# Mutating a minibinder against a cupin domain protein

Our target is the Cupin type-2 domain-containing protein from the Terrabacteria group.

Target sequence: MAADEFDQIFPLGEKNDSFAQYFTGQSYLAPLASGSVPVSNVSFEPGCRNNWHVHHGTAGGGDQILMCTAGSGWYQAEGEDAVSMEPGTVVRVPAGTKHWHGAKADSWFSHVAFITPGEDVSNEWLEPVTDEVYGRLPPNGANA

Starting binder: MTAEELVKILVKRKLTLQKFKEFLRENPEVAELFEKMEEKFSGLPDYERALYAIETGQLPDYLENPKNQEILAELLEEVINQ

Backbone model:
Amino acid sequence: MAADEFDQIFPLGEKNDSFAQYFTGQSYLAPLASGSVPVSNVSFEPGCRNNWHVHHGTAGGGDQILMCTAGSGWYQAEGEDAVSMEPGTVVRVPAGTKHWHGAKADSWFSHVAFITPGEDVSNEWLEPVTDEVYGRLPPNGANA
Amino acid sequence: MTAEELVKILVKRKLTLQKFKEFLRENPEVAELFEKMEEKFSGLPDYERALYAIETGQLPDYLENPKNQEILAELLEEVINQ
């Protein structure tokens, strides 16, 4: 399925060249709102996922809210089973949680996302999610 | 101060969101440049990506990519001489 054929309610945006080094596969970034709570739509081609990473913050900051709006994806925190994300799924990733998210192997995936505001909010990109880790997941299955 | 000198400072300082706000507060001439970039480049993809990185606390990660350093320097250069 070509990028312009993936039906979703928010813009696809441009190829995510600015952060491409932290993704396996092709993703797209569409900023939706700027300011104190920046909101974006992020779309992932089949098999595309970000590296393991951590959002840091204190005083309520650094939680990531992910809301799947189209397609089908995975969310996984370190040491836990992967969780399927379908349209309507909302995941709160608590600050300090090493995790990744991305598309299932045979589906596009889009989510709206933001980071809760607070103090000392930052991001720490870590290692890629290897084909070995990713390949153990069902291409379109439920939670692993 | 040139655009390239400012970008080198930003690369070295590794300013996350709160530290970036403090840096702007302590350096009002730099804050003015970012205001001019917003006025001139709001809606431009290259600017919106840089702004997104800043506002999400990812400016250090954004600037680890030399292409992004060049992009930010080019945007700054367009307003430094204004």

Every structure and effect we discuss is a model's prediction, untested by experiment.

## E55->W

We begin in the binder's helix 4 with E55->W. The glutamate rests against target loop residues S34, G35 and P38 and hydrogen-bonds to the G35 backbone. Predicted affinity falls sharply. The binder can no longer be placed reliably, perhaps because this loop cannot accommodate a bulky ring. The starting binder remains the parent sequence, the one we build on.

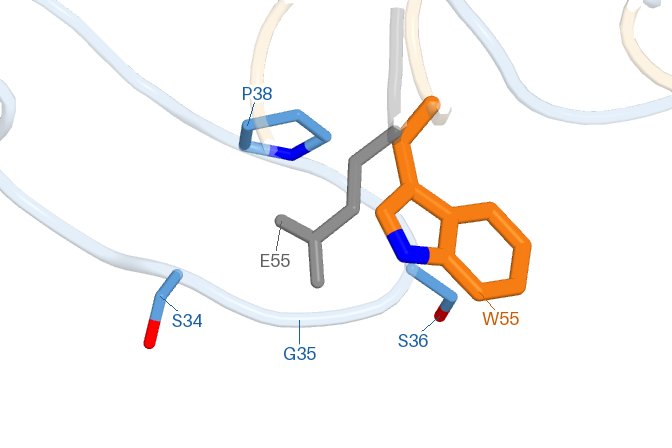
E55->W beside target S34, G35, S36 and P38, with the old side chain gray, the new one orange and target residues blue. Throughout, dashed lines are the polar contacts of just the one model drawn; some don't hold up in repeat predictions, and the text doesn't count them.

## E48->D

Also in helix 4, E48->D shortens a side chain that only grazes target P31. The predicted effect is positive. D48 settles against that strand proline, while binder Q18 gains a hydrogen bond to the target backbone at D120, and binder R49 at E14 and L29. The shorter acid may let the helix sit more snugly. We carry D48 forward.

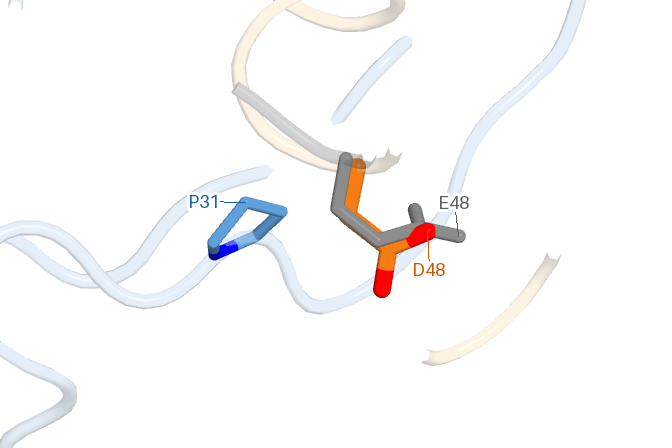
E48->D next to target P31.

## N68->Y

In helix 6, N68->Y replaces an asparagine that touches target S18 and hydrogen-bonds to its backbone. We see a large predicted loss. Tyrosine keeps both interactions and reaches target D17, which also forms a salt bridge with binder K67. However, binder Q18 loses its bond to target D120, so the ring may disturb the fit elsewhere.

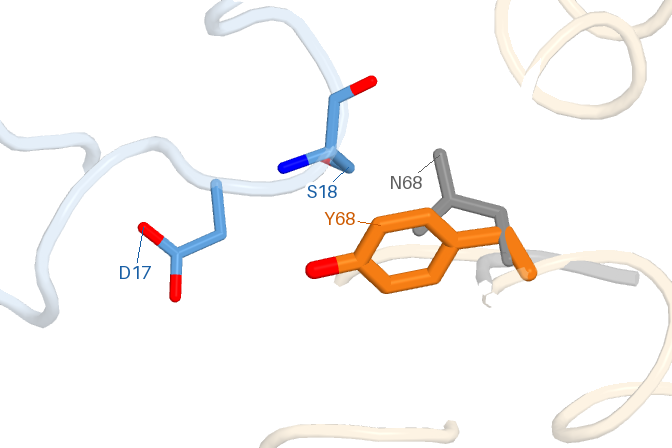
N68->Y with target D17 and S18.

## D61->N

This step, D61->N, removes a charge from helix 5, where the aspartate lies against target Y22 and W125. Predicted affinity rises. N61 keeps both neighbors and adds a hydrogen bond to the backbone of target N123. An amide can donate hydrogen bonds where a carboxylate cannot, which plausibly explains the gain. N61 joins the parent sequence.

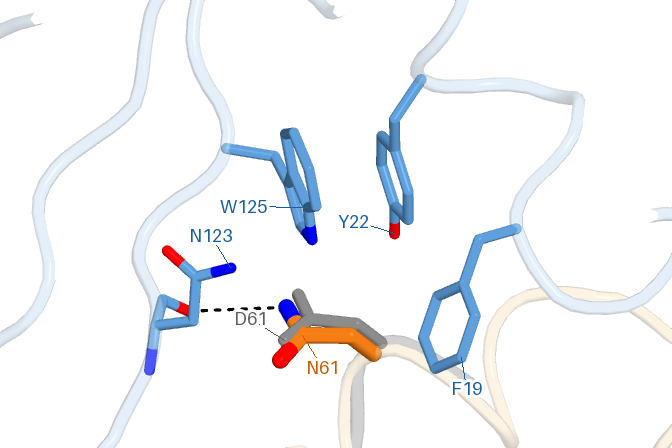
D61->N among target F19, Y22, N123 and W125.

## G57->E

G57->E adds a side chain to a binder loop, where glycine just brushes target V121, S122 and N123. The predicted effect is strongly negative. E57 contacts V121 and S122, and although other contacts appear, binder N61 loses its bond to target N123. This turn may need glycine's small size or backbone flexibility.

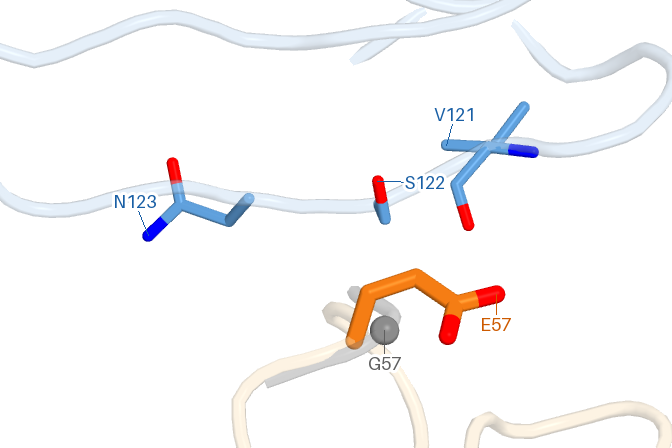
G57->E facing target V121, S122 and N123.

## Y62->W

Y62->W enlarges the helix 5 ring that covers target loop residues S18 and F19. The result is a predicted loss. Tryptophan retains both contacts and even hydrogen-bonds to S18, so the contacts do not explain the decline.

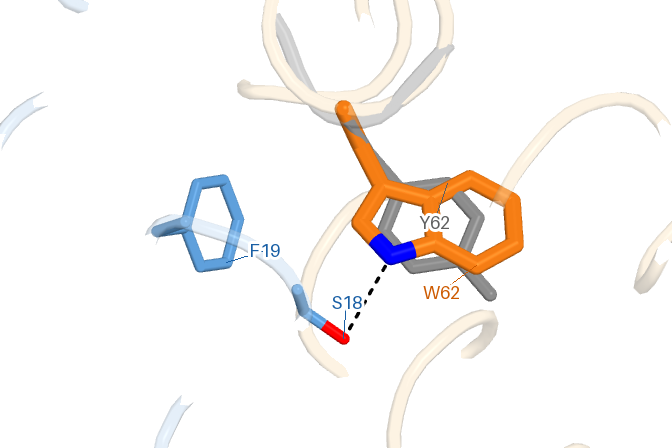
Y62->W against target S18 and F19.

## G57->R

With G57->R, a positive charge replaces the loop glycine that skims target V121, S122 and N123. Predicted affinity falls steeply. Arginine touches V121, while binder R49 loses its hold on target L29 and its bond to target E14. Since both charges fare badly, the likelier problem is having a side chain here at all.

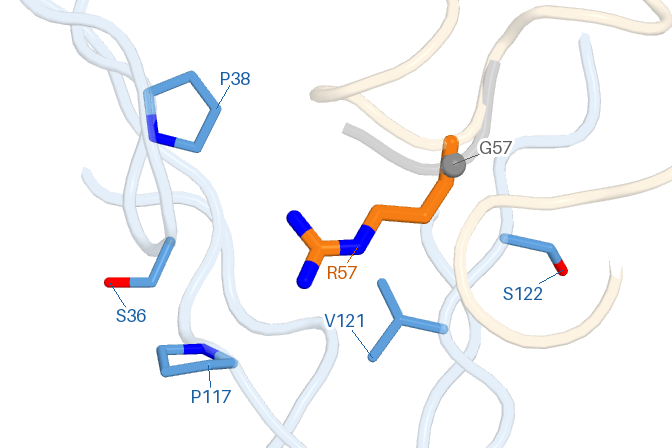
G57->R amid target S36, P38, P117, V121 and S122.

## E55->I

E55->I puts a branched hydrocarbon where glutamate meets target S34, G35 and P38. The predicted loss is large, and no dependable binding arrangement emerges. Isoleucine's side chain cannot hydrogen-bond to the G35 backbone, and its shape may also suit the loop poorly.

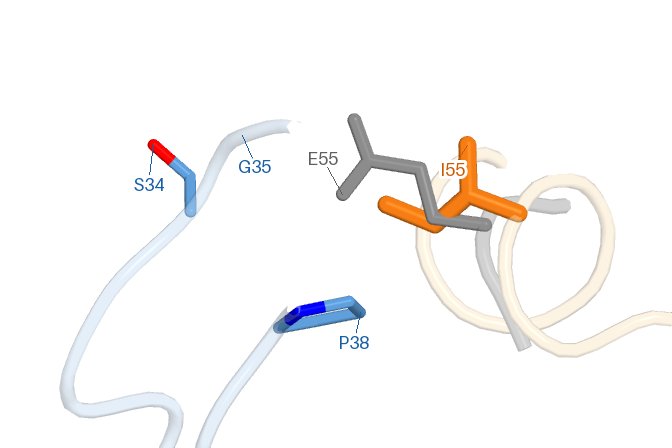
E55->I by target S34, G35 and P38.

## Q58->F

In helix 5, Q58->F replaces a glutamine that contacts target F19 and N123 and hydrogen-bonds to the strand residues N123 and W125. Predicted affinity falls a long way. The ring keeps F19 and N123 and reaches target H55 and I115, but both hydrogen bonds go, as does binder N61's bond to N123. Extra nonpolar contact apparently cannot replace this polar network.

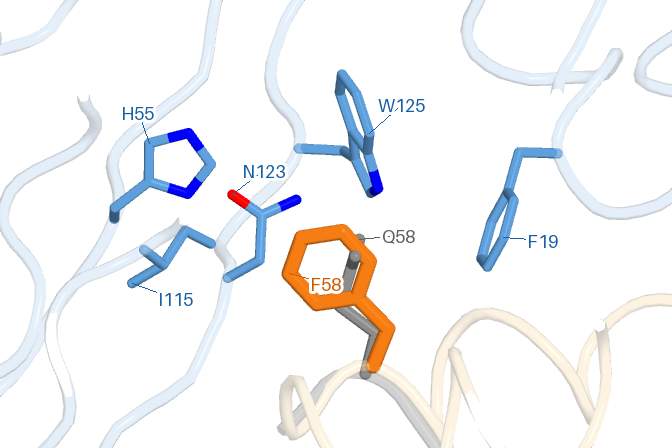
Q58->F surrounded by target F19, H55, I115, N123 and W125.

## T16->L and E64->Y

Here T16->L and E64->Y arrive together. Binder T16, in a loop, touches target S122, while E64 in helix 5 hydrogen-bonds to target Y22. The pair brings a large predicted loss. L16 still meets S122, but Y64 trades the Y22 bond for contact with target Q21, and binder Y52 loses its bond to target S40. Those missing bonds may matter, though we cannot blame either mutation alone.

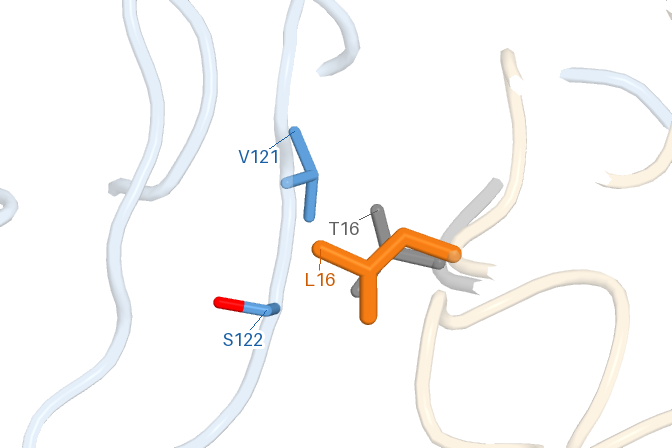
T16->L near target V121 and S122.

## Q58->V and Y62->R

Q58->V and Y62->R both alter helix 5, replacing the glutamine bonded to target N123 and W125 and the tyrosine over target S18 and F19. Their predicted effect is strongly negative. The model finds no convincing placement for the binder. Removing an amide and a ring together probably strips too much from this patch, but their shares are unknown.

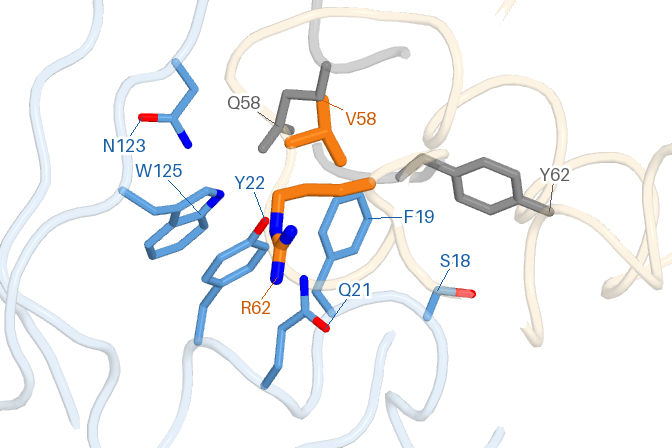
Q58->V and Y62->R, overlaid on the earlier design's pose, with target S18, F19, Q21, Y22, N123 and W125.

## G57->L and N65->S

G57->L and N65->S change two binder loop residues. Glycine lightly touches target V121, S122 and N123, and asparagine makes similarly faint contact with target D17, S18 and Q21. Predicted affinity falls sharply, and the binder's position becomes uncertain. Crowding at position 57 would fit the earlier steps, although N65->S could contribute.

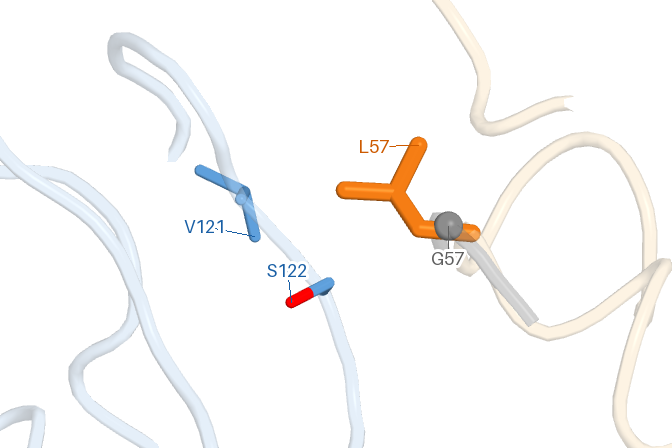
G57->L beside target V121 and S122.

## P45->I

P45->I replaces the helix 4 proline that leans on target E14. The predicted effect is negative. Isoleucine still touches E14, but binder R49 loses its contact and hydrogen bond with target L29. Proline's rigidity may help position this part of the helix.

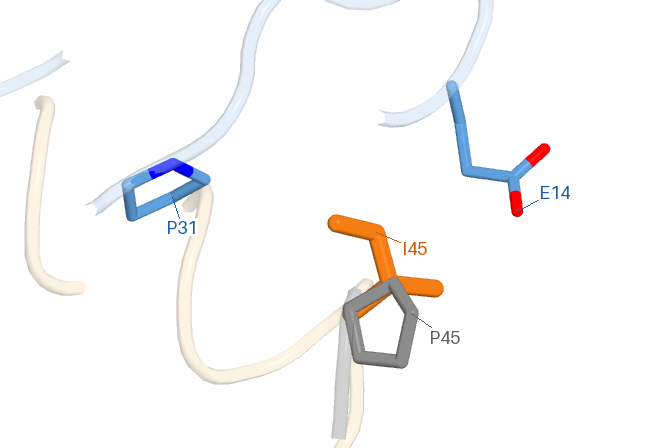
P45->I with target E14 and P31.

## E55->Q

E55->Q neutralizes the glutamate lying along target S34, G35 and P38 while preserving its shape. Predicted affinity falls, though less than with tryptophan or isoleucine. Glutamine keeps the same contacts, including the G35 backbone bond. That suggests shape and hydrogen bonding count, and that the charge adds something the contacts do not show.

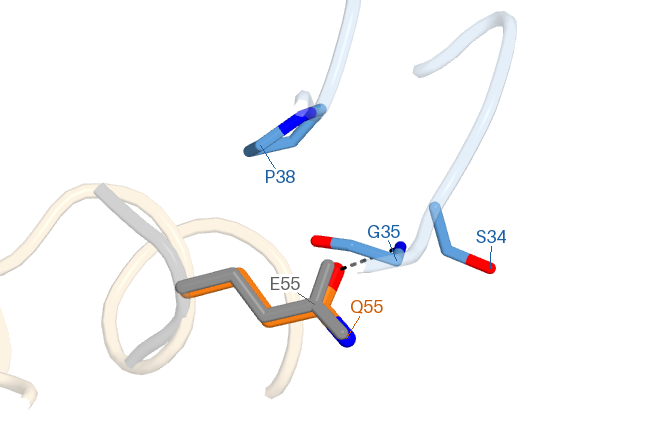
E55->Q alongside target S34, G35 and P38.

## L51->Y

L51->Y exchanges the helix 4 leucine that sits against target S34. We get a predicted loss. Tyrosine hardly reaches S34, and binder R49 loses its bonds to the target backbone at E14 and L29. Binder Y52 gains contact with target F19, so the larger ring may be shifting the helix.

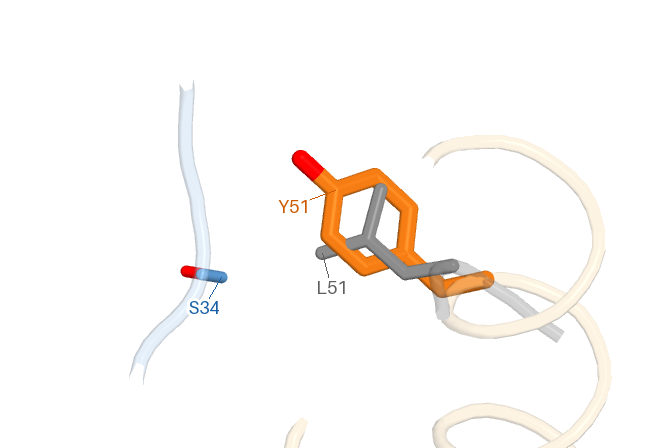
L51->Y near target S34.

## R49->T and Y52->W

R49->T and Y52->W both lie in helix 4. The arginine contacts target E14 and L29 and hydrogen-bonds to the target backbone at E14, K15 and L29. The tyrosine lies on target strand residues L29 and S40, bonding to S40. The result is a large predicted gain.

W52 spans target F19, L29, P31 and S40, while T49 only grazes target S18, L29 and P31. Binder N68 also adds a hydrogen bond to target S18. Broad coverage of this mostly nonpolar patch may outweigh the lost bonds, but neither mutation is tested alone. Both enter the parent sequence.

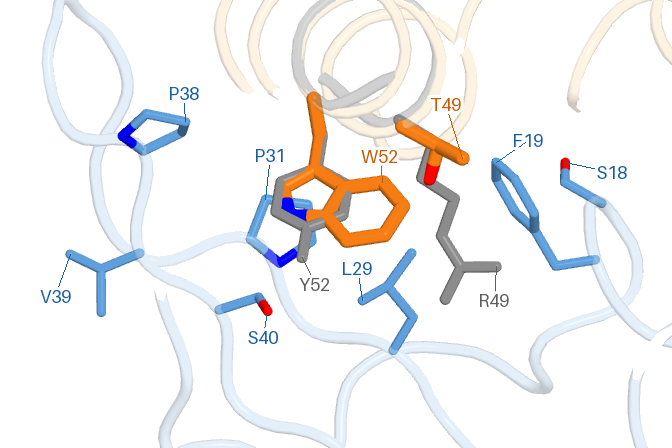
R49->T and Y52->W with target S18, F19, L29, P31, P38, V39 and S40.

## Y62->S

Y62->S keeps a hydroxyl but removes the ring that rests on target S18 and F19. Predicted affinity falls far below that of the parent sequence. No reliable complex emerges, which suggests that the ring provides important support.

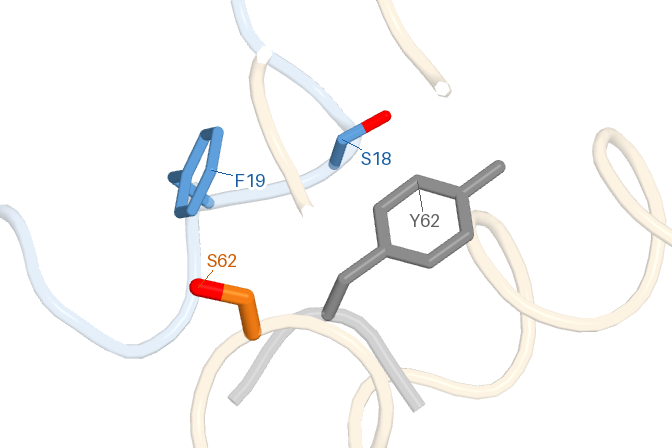
Y62->S facing target S18 and F19.

## Q58->I

Q58->I puts a nonpolar side chain in place of the amide bonded to target N123 and W125. The predicted loss is large. I58 touches target F19 and N123 but makes neither bond. Binder N61 also loses its bond to N123, and binder W52 and A53 lose target P31 and F19, respectively. As with phenylalanine, the broken polar network is the likely cause.

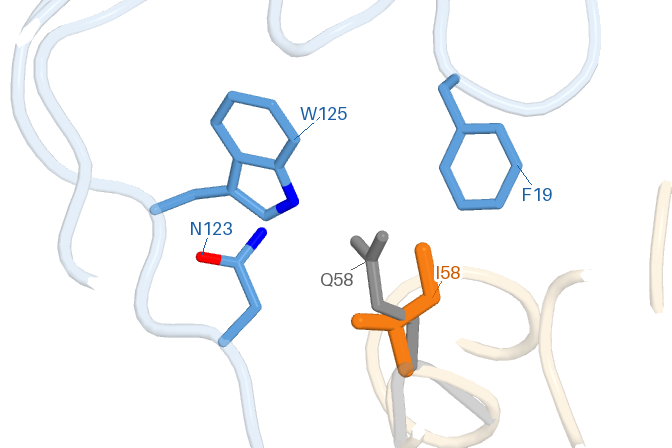
Q58->I among target F19, N123 and W125.

## Y62->T and N68->Q

Y62->T and N68->Q replace the ring over target S18 and F19 and lengthen the amide bonded to S18. The predicted effect is strongly negative, and the model cannot settle on how the binder sits. Losing the ring could be enough, as with serine, but the role of N68->Q is unresolved.

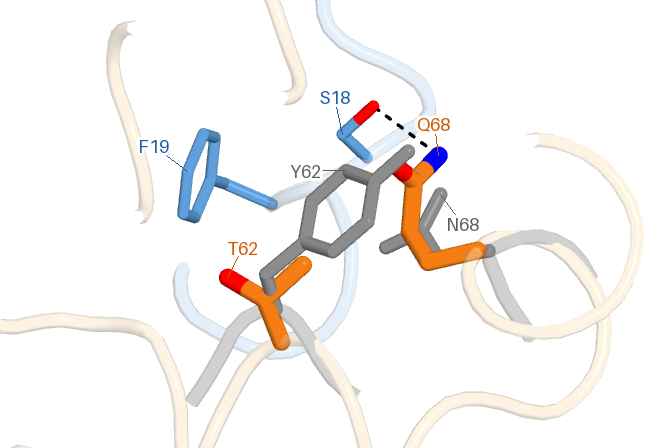
Y62->T and N68->Q beside target S18 and F19.

## The design with E48->D, R49->T, Y52->W and D61->N

The best design in this series carries E48->D, R49->T, Y52->W and D61->N. It shows a large predicted gain over the start, and its interface is modelled with confidence.

Final binder: MTAEELVKILVKRKLTLQKFKEFLRENPEVAELFEKMEEKFSGLPDYDTALWAIETGQLPNYLENPKNQEILAELLEEVINQ

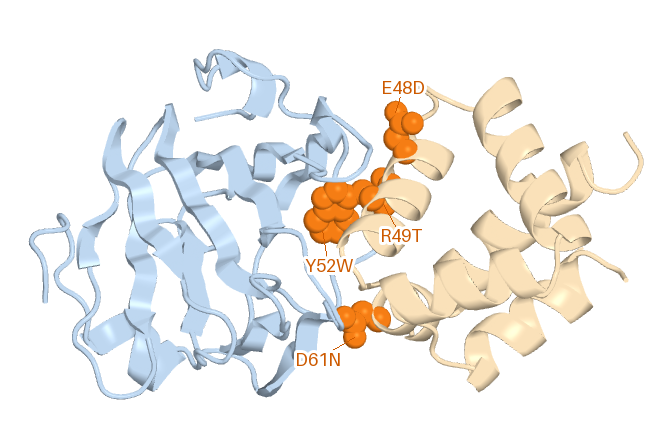
The whole final complex, with the target pale blue, the binder pale orange and side chains that differ from the start as orange spheres.

So what does this target want from a binder? In helix 4, the predictions favor a broad aromatic, W52, over target F19, L29, P31 and S40, paired with the small T49. They prefer the short acid D48 against target P31, and glutamate at binder position 55, bonded to the backbone of target G35. Binder P45 and L51 both fare better than the replacements tried.

Further along the binder, the predictions favor well-placed amides: Q58 bonding to target N123 and W125, N61 to the backbone of target N123, and N68 to target S18. Binder position 62 does best with a ring over target S18 and F19, with tyrosine ahead of tryptophan, and position 57 with glycine.

They argue against a large side chain at binder position 57, nonpolar replacements at 55 or 58, a small residue at 62 and a bulky ring at 68. Several predicted losses come with new contacts, so we should judge each mutation by what happens across the whole interface.